Fitting a nanobody to a polar helical surface on nucleolar transcription factor 1

The chemical problem at this site was its mixed character. Its helices and loops presented acidic, basic and neutral polar side chains among a few hydrophobic ones, and a binder had to cover them while making up for the water it displaced.

The target, nucleolar transcription factor 1, was used as this sequence: GSSGSSGPKKPPMNGYQKFSQELLSNGELNHLPLKERMVEIGSRWQRISQSQKEHYKKLAEEQQRQYKVHLDLWVKSLSPQDRAAYKEYISNKRKSGPSSG

The starting binder was a 117-residue nanobody: QVQLQESGGGLVEAGGSLRLSCLGSGLTSTIKRVGWFRQAPGKEREFVASILPKVGLTNYADSVKGRFTISRDNAKNTVYLQMSSLKPEDTAVYYCAGLDLFNNRVWGQGTQVTVSS

The predicted pose of the binder on its target:
Amino acid sequence: GSSGSSGPKKPPMNGYQKFSQELLSNGELNHLPLKERMVEIGSRWQRISQSQKEHYKKLAEEQQRQYKVHLDLWVKSLSPQDRAAYKEYISNKRKSGPSSG
Amino acid sequence: QVQLQESGGGLVEAGGSLRLSCLGSGLTSTIKRVGWFRQAPGKEREFVASILPKVGLTNYADSVKGRFTISRDNAKNTVYLQMSSLKPEDTAVYYCAGLDLFNNRVWGQGTQVTVSS
Repeated sequence: GSSGSSGPKKPPMNGYQKFSQELLSNGELNHLPLKERMVEIGSRWQRISQSQKEHYKKLAEEQQRQYKVHLDLWVKSLSPQDRAAYKEYISNKRKSGPSSG
Repeated sequence: QVQLQESGGGLVEAGGSLRLSCLGSGLTSTIKRVGWFRQAPGKEREFVASILPKVGLTNYADSVKGRFTISRDNAKNTVYLQMSSLKPEDTAVYYCAGLDLFNNRVWGQGTQVTVSS
């Protein structure tokens, strides 16, 4: 037991990341070693249709939208002390992890 | 909360057929991928087939390709597994599983399929 107040999980950045996370979470590739799972995921991504890739892009975007809402609500549900601690944590994390490409 | 319920299991002779059903509210709105898994006595649970209900993309384990077909009826919030040319090796408890937008997984309770020789 930690406090368990780490906030909502961060969403995938794009459709490929969503596709990959889904297949790793679904368990359908668990018979393969991890390196081979990643090869199979890449191969499948190349084989699915453009409309299916667009489907995953939309899922990633929806997850990103819901994440923003869930994060805001979670922050608002914190006590004033916990909210201040969270804001300080986020401020320090951004200073130590500046912009990336 | 999404709840999944399997049905259609039973005893069947080798060479026979069964259709499993997985019914659940939110199968097309909350659940983004549905899968069938099976677990035989003394073995680990293994993947059988999956479908993305919205777009119909399917995948199958090699051991069932050509014999099993996964399909959906979105109006009924139901996913089906049509099993044909059944073998004694297909004997297992079959589980329906759903994966939501956030990759949280929901399992059904399972339905027994027994294939006699």

All structures and binding verdicts here came from computed models, not measurements. Numbering runs sequentially along each chain and follows no antibody scheme. Edits are always to the binder, and each candidate was built from, and compared with, the best design so far, which I call the working design.

The first candidate was R33K, in CDR1. The arginine formed salt bridges with target E22 and E28, lay against E22 and N26, and hydrogen-bonded to Y56. The bottom line was improved predicted binding. Lysine kept the salt bridges and the packing with E22 but gave up N26 and Y56. Perhaps a slimmer cation served the acidic pair more comfortably in these surroundings. R33K entered the working design.

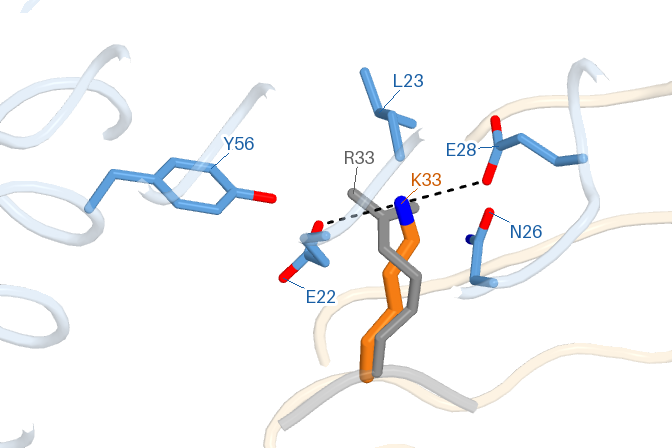
R33K near target E22, N26, E28 and Y56, with the old side chain gray, the new one orange and target residues blue. Throughout, dashed lines are the polar contacts of just the one model drawn; the discussion ignores those that don't recur across predictions.

Next came L52A/N103T. In CDR2, L52 rested on target Y56, while in CDR3, N103 touched S25 and hydrogen-bonded to K18 and the Q21 backbone. In this variant, the modelled bond with the target was stronger. A52 only grazed Y56, T103 traded the hydrogen bonds for packing against Q21 and S25, and binder L99 also reached S25. Smaller side chains may have let the loops settle better, though neither edit could be credited alone. Both were kept, making the working design R33K/L52A/N103T.

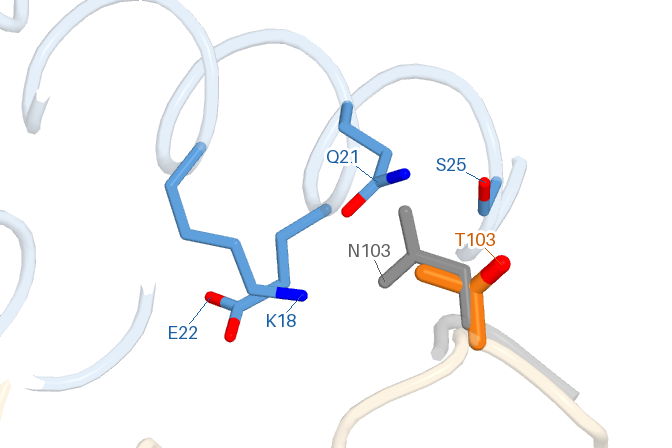
N103T beside target K18, Q21, E22 and S25.

V55S/L99N replaced CDR2's V55, which lay against target Q52 and H55, and CDR3's L99, which covered S25 and N26. With these edits applied, predicted binding went down sharply. S55 hardly reached Q52, and although N99 hydrogen-bonded to S25, binder R105 lost its bond to that residue's backbone. The new polar contact apparently could not repay the lost packing, and the pair was dropped.

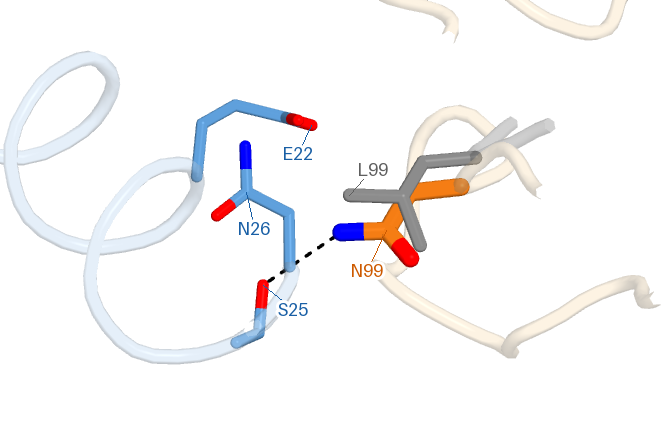
L99N with target E22, S25 and N26.

L101G removed a CDR3 side chain that nestled among target L59, E62 and Q63, at a position whose backbone hydrogen-bonded to K18. Against the working design, the predicted advantage went to the working design by a wide margin. The variant could not be placed reliably on the target. Glycine probably both emptied that patch and loosened the loop.

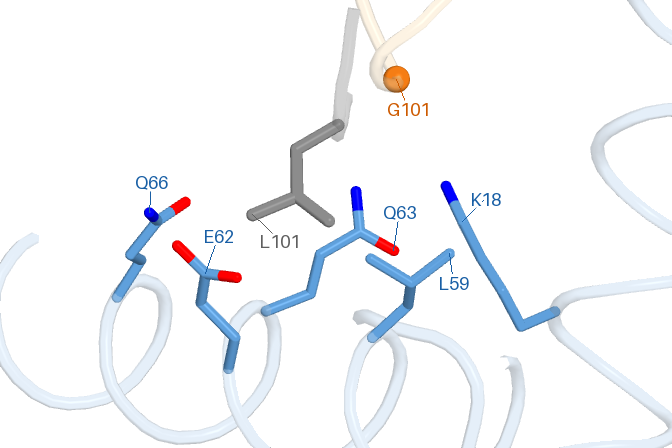
L101G among target K18, L59, E62, Q63 and Q66.

K33R/A52L restored two starting residues, replacing the lysine that paired with target E22 and E28 and the alanine that skimmed Y56. Relative to the working design, this made a poorer predicted binder. R33 kept the salt bridges and regained N26 and the hydrogen bond to Y56, while L52 leaned on Y56 again. Two larger residues converging on that tyrosine may have crowded it, so K33 and A52 stayed.

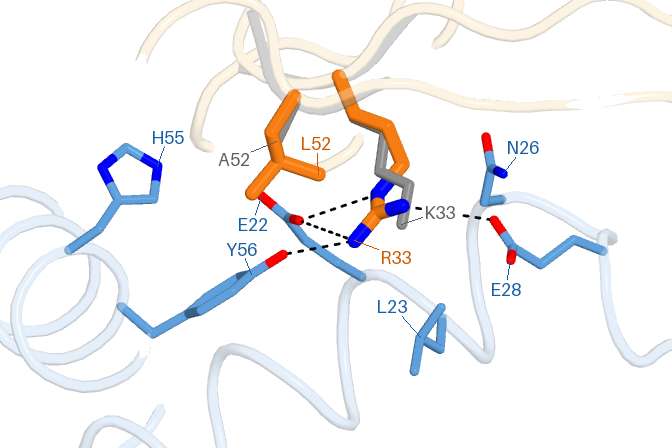
K33R and A52L around target E22, N26, E28, H55 and Y56.

L101H put an imidazole where leucine met target L59, E62 and Q63. This variant was predicted to bind much less tightly. Histidine held the existing contacts and added hydrogen bonds to the L59 and Q63 backbones. Elsewhere, binder L99 reached E22, but K33 lost its salt bridge to it. Burying a polar ring and disturbing that charge pair likely outweighed the extra bonds.

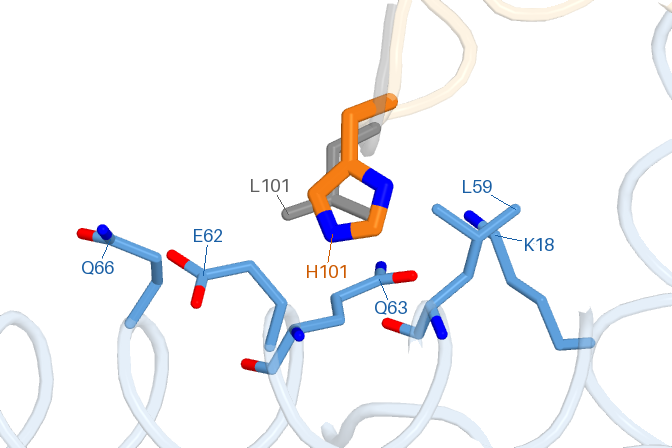
L101H with target K18, L59, E62, Q63 and Q66.

K32I/K33R changed neighbouring CDR1 lysines, the first touching target L59 and the second paired with E22 and E28. The bottom line was essentially unaffected binding in the model. I32 touched E22 and L59, R33 kept the salt bridges and reached L23 and N26, and binder N59 picked up E28. Arginine was thus acceptable at 33 in this setting, but the pair was not adopted.

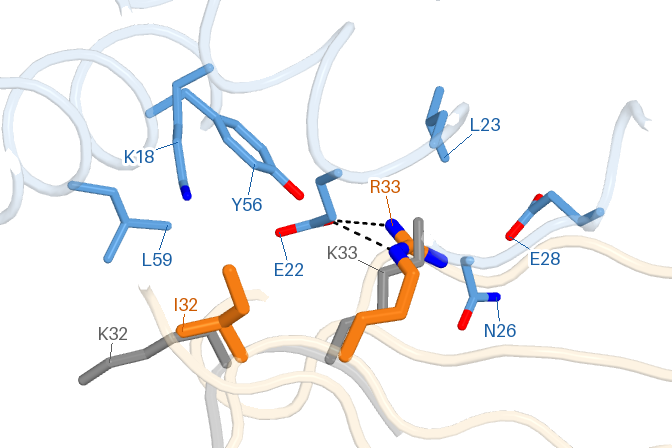
K32I and K33R near target E22, L23, N26, E28 and L59.

T103P replaced the CDR3 threonine lying against target Q21 and S25. In this variant, the predicted bond with the target was far weaker, and no trustworthy complex emerged. Proline restricts the backbone and removes its amide hydrogen, which may have distorted the loop carrying L101 and F102.

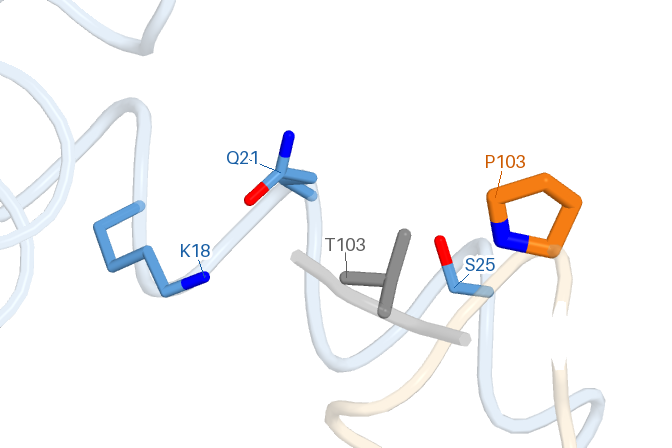
T103P laid onto the earlier design's pose, beside target K18, Q21 and S25.

S50T/N59P altered two CDR2 residues: S50, hydrogen-bonded to target E28, and N59, hydrogen-bonded to R44. With both edits applied, predicted binding fell steeply, and the binder's placement became uncertain. Proline can disrupt a strand, and threonine adds a branch, but this candidate alone could not separate the two effects.

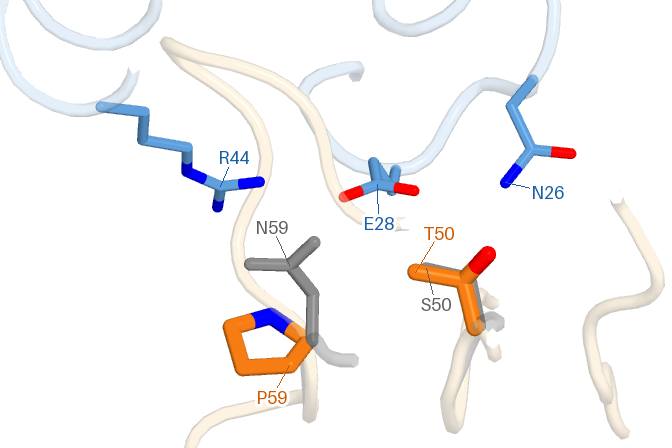
S50T and N59P laid onto the earlier design's pose, with target N26, E28 and R44.

S50L/K54Q exchanged the serine bonded to target E28 and the CDR2 lysine resting on H55. In the computed comparison, the working design had a large advantage, and the variant had no dependable binding geometry. Leucine would put a larger, nonpolar group against a carboxylate, a plausible cause, although K54Q may have contributed.

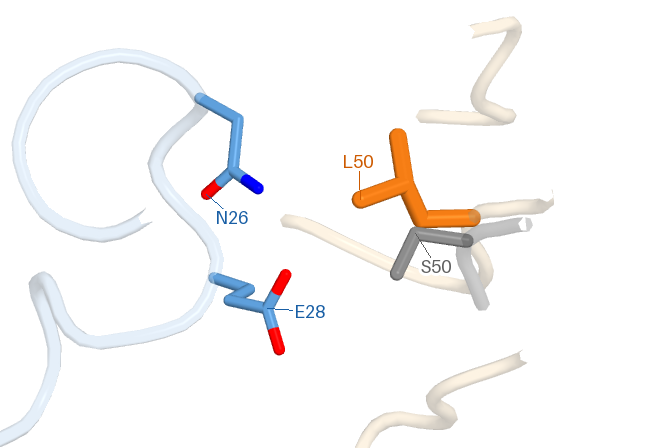
S50L next to target N26 and E28.

L57I reshaped the CDR2 side chain touching target I48 and Q52. Relative to the working design, it made an equivalent predicted binder. Isoleucine kept those partners and added Y56, while binder V55 swapped its packing with Q52 for a backbone hydrogen bond. The patch seemed to accept either isomer, and leucine was retained.

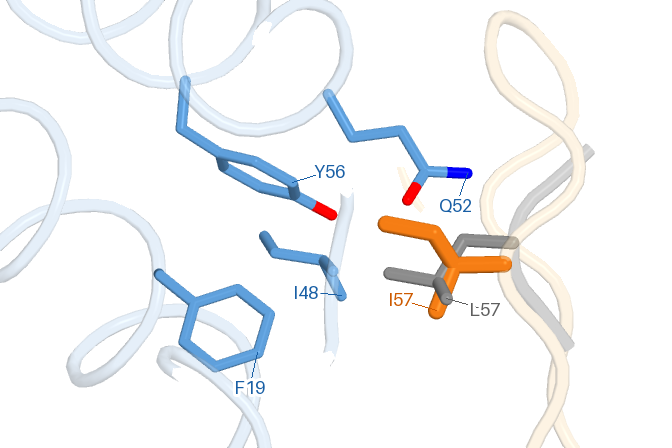
L57I among target F19, I48, Q52 and Y56.

S50T was then tried alone, at the serine that hydrogen-bonded to target E28. This variant was expected to bind about as tightly as the working design. Threonine preserved the bond and added packing with E28, and binder L99 touched E22. A methyl group was evidently tolerable, which pointed to N59P, alone or in combination, as the trouble in S50T/N59P. Serine stayed.

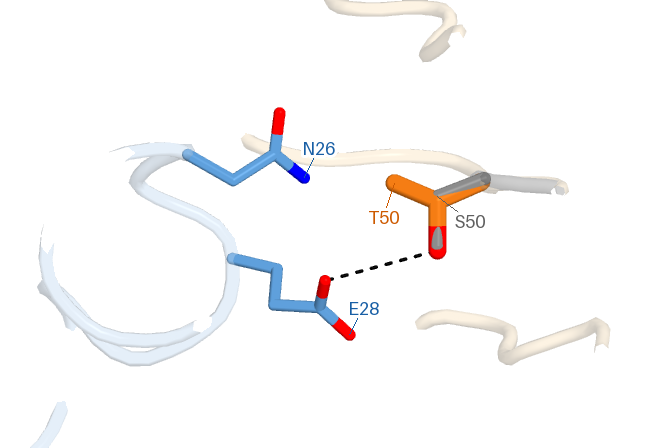
S50T beside target N26 and E28.

K33E/L101I reversed the charge facing target E22 and E28 and changed the branching of the leucine on L59, E62 and Q63. The bottom line was far poorer predicted binding, with no credible docked arrangement. Repulsion from the glutamates was the obvious suspect, but isoleucine's own effect remained unknown.

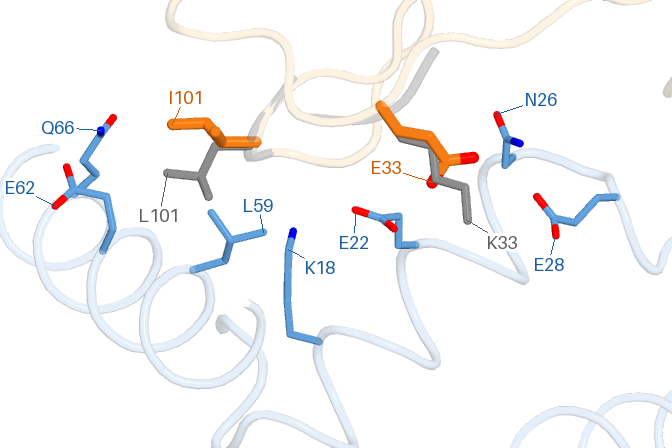
K33E and L101I laid onto the earlier design's pose, with target E22, E28, L59 and E62.

K32E/N59Y replaced the lysine touching target L59 and the asparagine bonded to R44. In this variant, the modelled bond was about as strong as in the working design. E32 still touched target L59, and Y59 lay against R44 without the hydrogen bond. Neither the positive charge nor that bond appeared essential, but with no gain the edits were set aside.

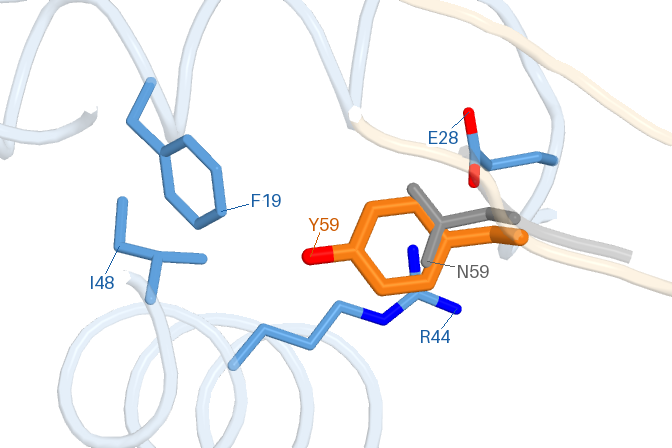
N59Y near target F19, E28, R44 and I48.

S50Y put an aromatic ring in place of the serine bonded to target E28. With it applied, predicted binding dropped heavily, and the model could not settle on a complex. Tyrosine has a hydroxyl too, but carries it much farther out, so size was the likely problem.

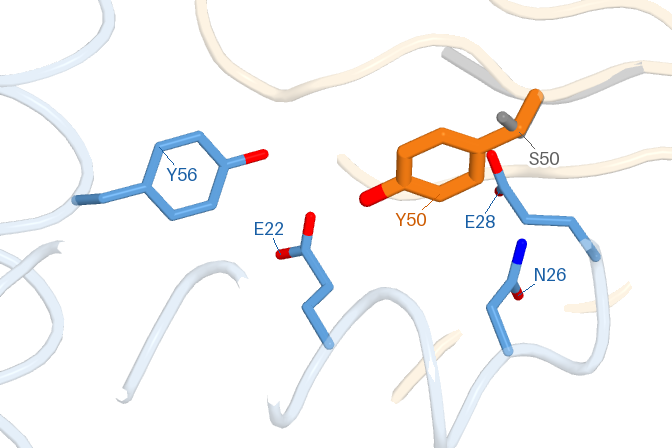
S50Y laid onto the earlier design's pose, among target E22, N26, E28 and Y56.

S50D/R105H changed that same serine along with CDR3's R105, which lay on target N26 and hydrogen-bonded to the S25 and N26 backbones. The predicted advantage went strongly to the working design, and the variant's position was unresolved. Aspartate would face the like charge of E28, and histidine lacks arginine's reach, so either could have been responsible.

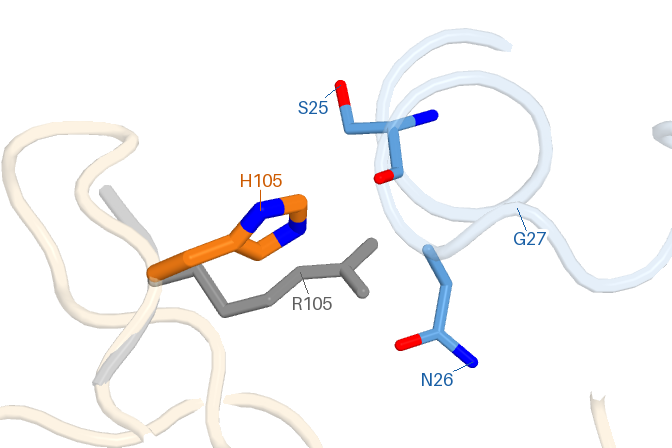
R105H laid onto the earlier design's pose, by target S25, N26 and G27.

N59D made an acid of the amide bonded to target R44. Relative to the working design, it gave an equivalent binder in the prediction. D59 touched R44 and formed a salt bridge with it, but also sat close to E28. Attraction and repulsion may have cancelled, and asparagine remained.

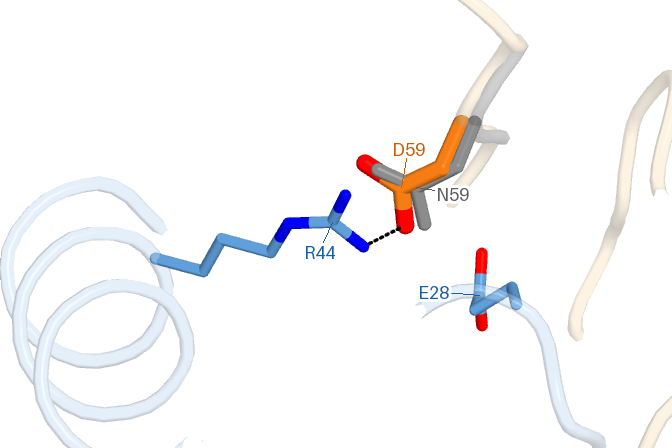
N59D with target E28 and R44.

L57F/L101A enlarged the leucine on target I48 and Q52 and shortened the one on L59, E62 and Q63. This variant was predicted to bind far less tightly, and its orientation could not be established. Lost bulk at 101 would fit the glycine result, though crowding by phenylalanine was also possible.

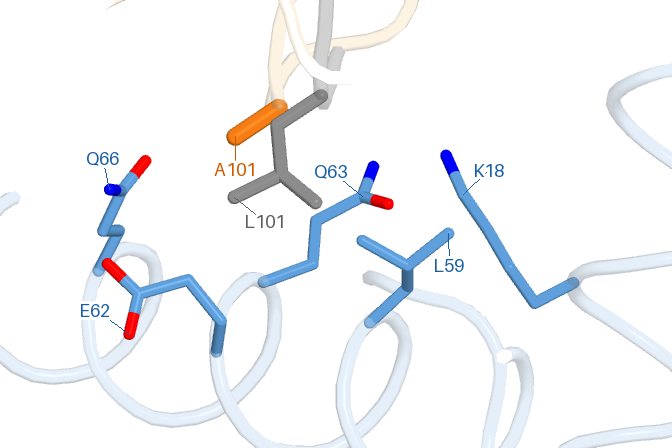
L101A with target K18, L59, E62, Q63 and Q66.

K54R exchanged one cation for another against target H55. The bottom line was little change in predicted binding. Arginine made the same contact, suggesting that either long side chain would serve, and lysine stayed.

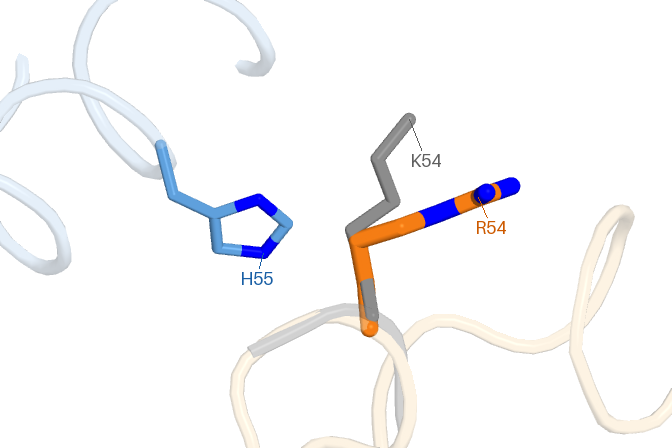
K54R beside target H55.

The best design overall was R33K/L52A/N103T, predicted to bind far better than the start, with a confidently modelled interface.

Its sequence was: QVQLQESGGGLVEAGGSLRLSCLGSGLTSTIKKVGWFRQAPGKEREFVASIAPKVGLTNYADSVKGRFTISRDNAKNTVYLQMSSLKPEDTAVYYCAGLDLFTNRVWGQGTQVTVSS

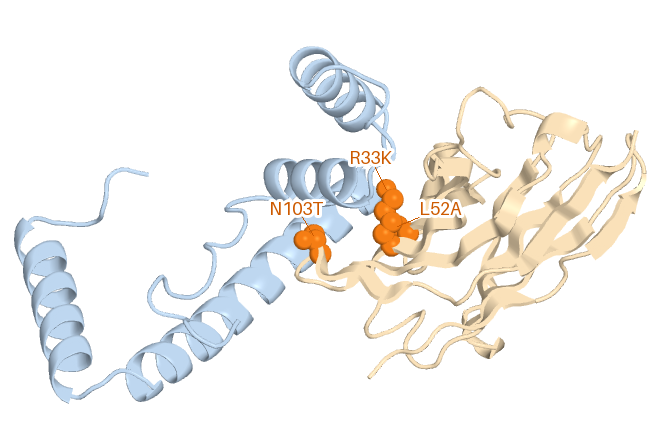
The final complex, with the target pale blue, the binder pale orange and the side chains that differ from the start as orange spheres.

The predictions favored a binder that met the target's acidic pair, E22 and E28, with a cation at 33, lysine in the best design, and offered E28 a small hydroxyl residue, serine or threonine, at 50. They also favored leucine at 101 against target L59, E62 and Q63, where both glycine and histidine cost heavily. Binder F47 on E28 and F102 on Q63, Q66 and H70 were part of the interface but were never varied.

Around that core, the models preferred A52 with T103, aliphatic packing from V55 and L99, and leucine or isoleucine at 57. They kept R105 on the S25 and N26 backbones, although the evidence for 52, 55, 99 and 105 came only from paired edits. Positions 32, 54 and 59 allowed some latitude. What the predictions disfavored was bulk at 50, proline at 103 and probably 59, and, on paired evidence, acids at 33 or 50. Extra hydrogen bonds were no guarantee of better predicted binding, especially when they displaced a well-fitting hydrophobic side chain.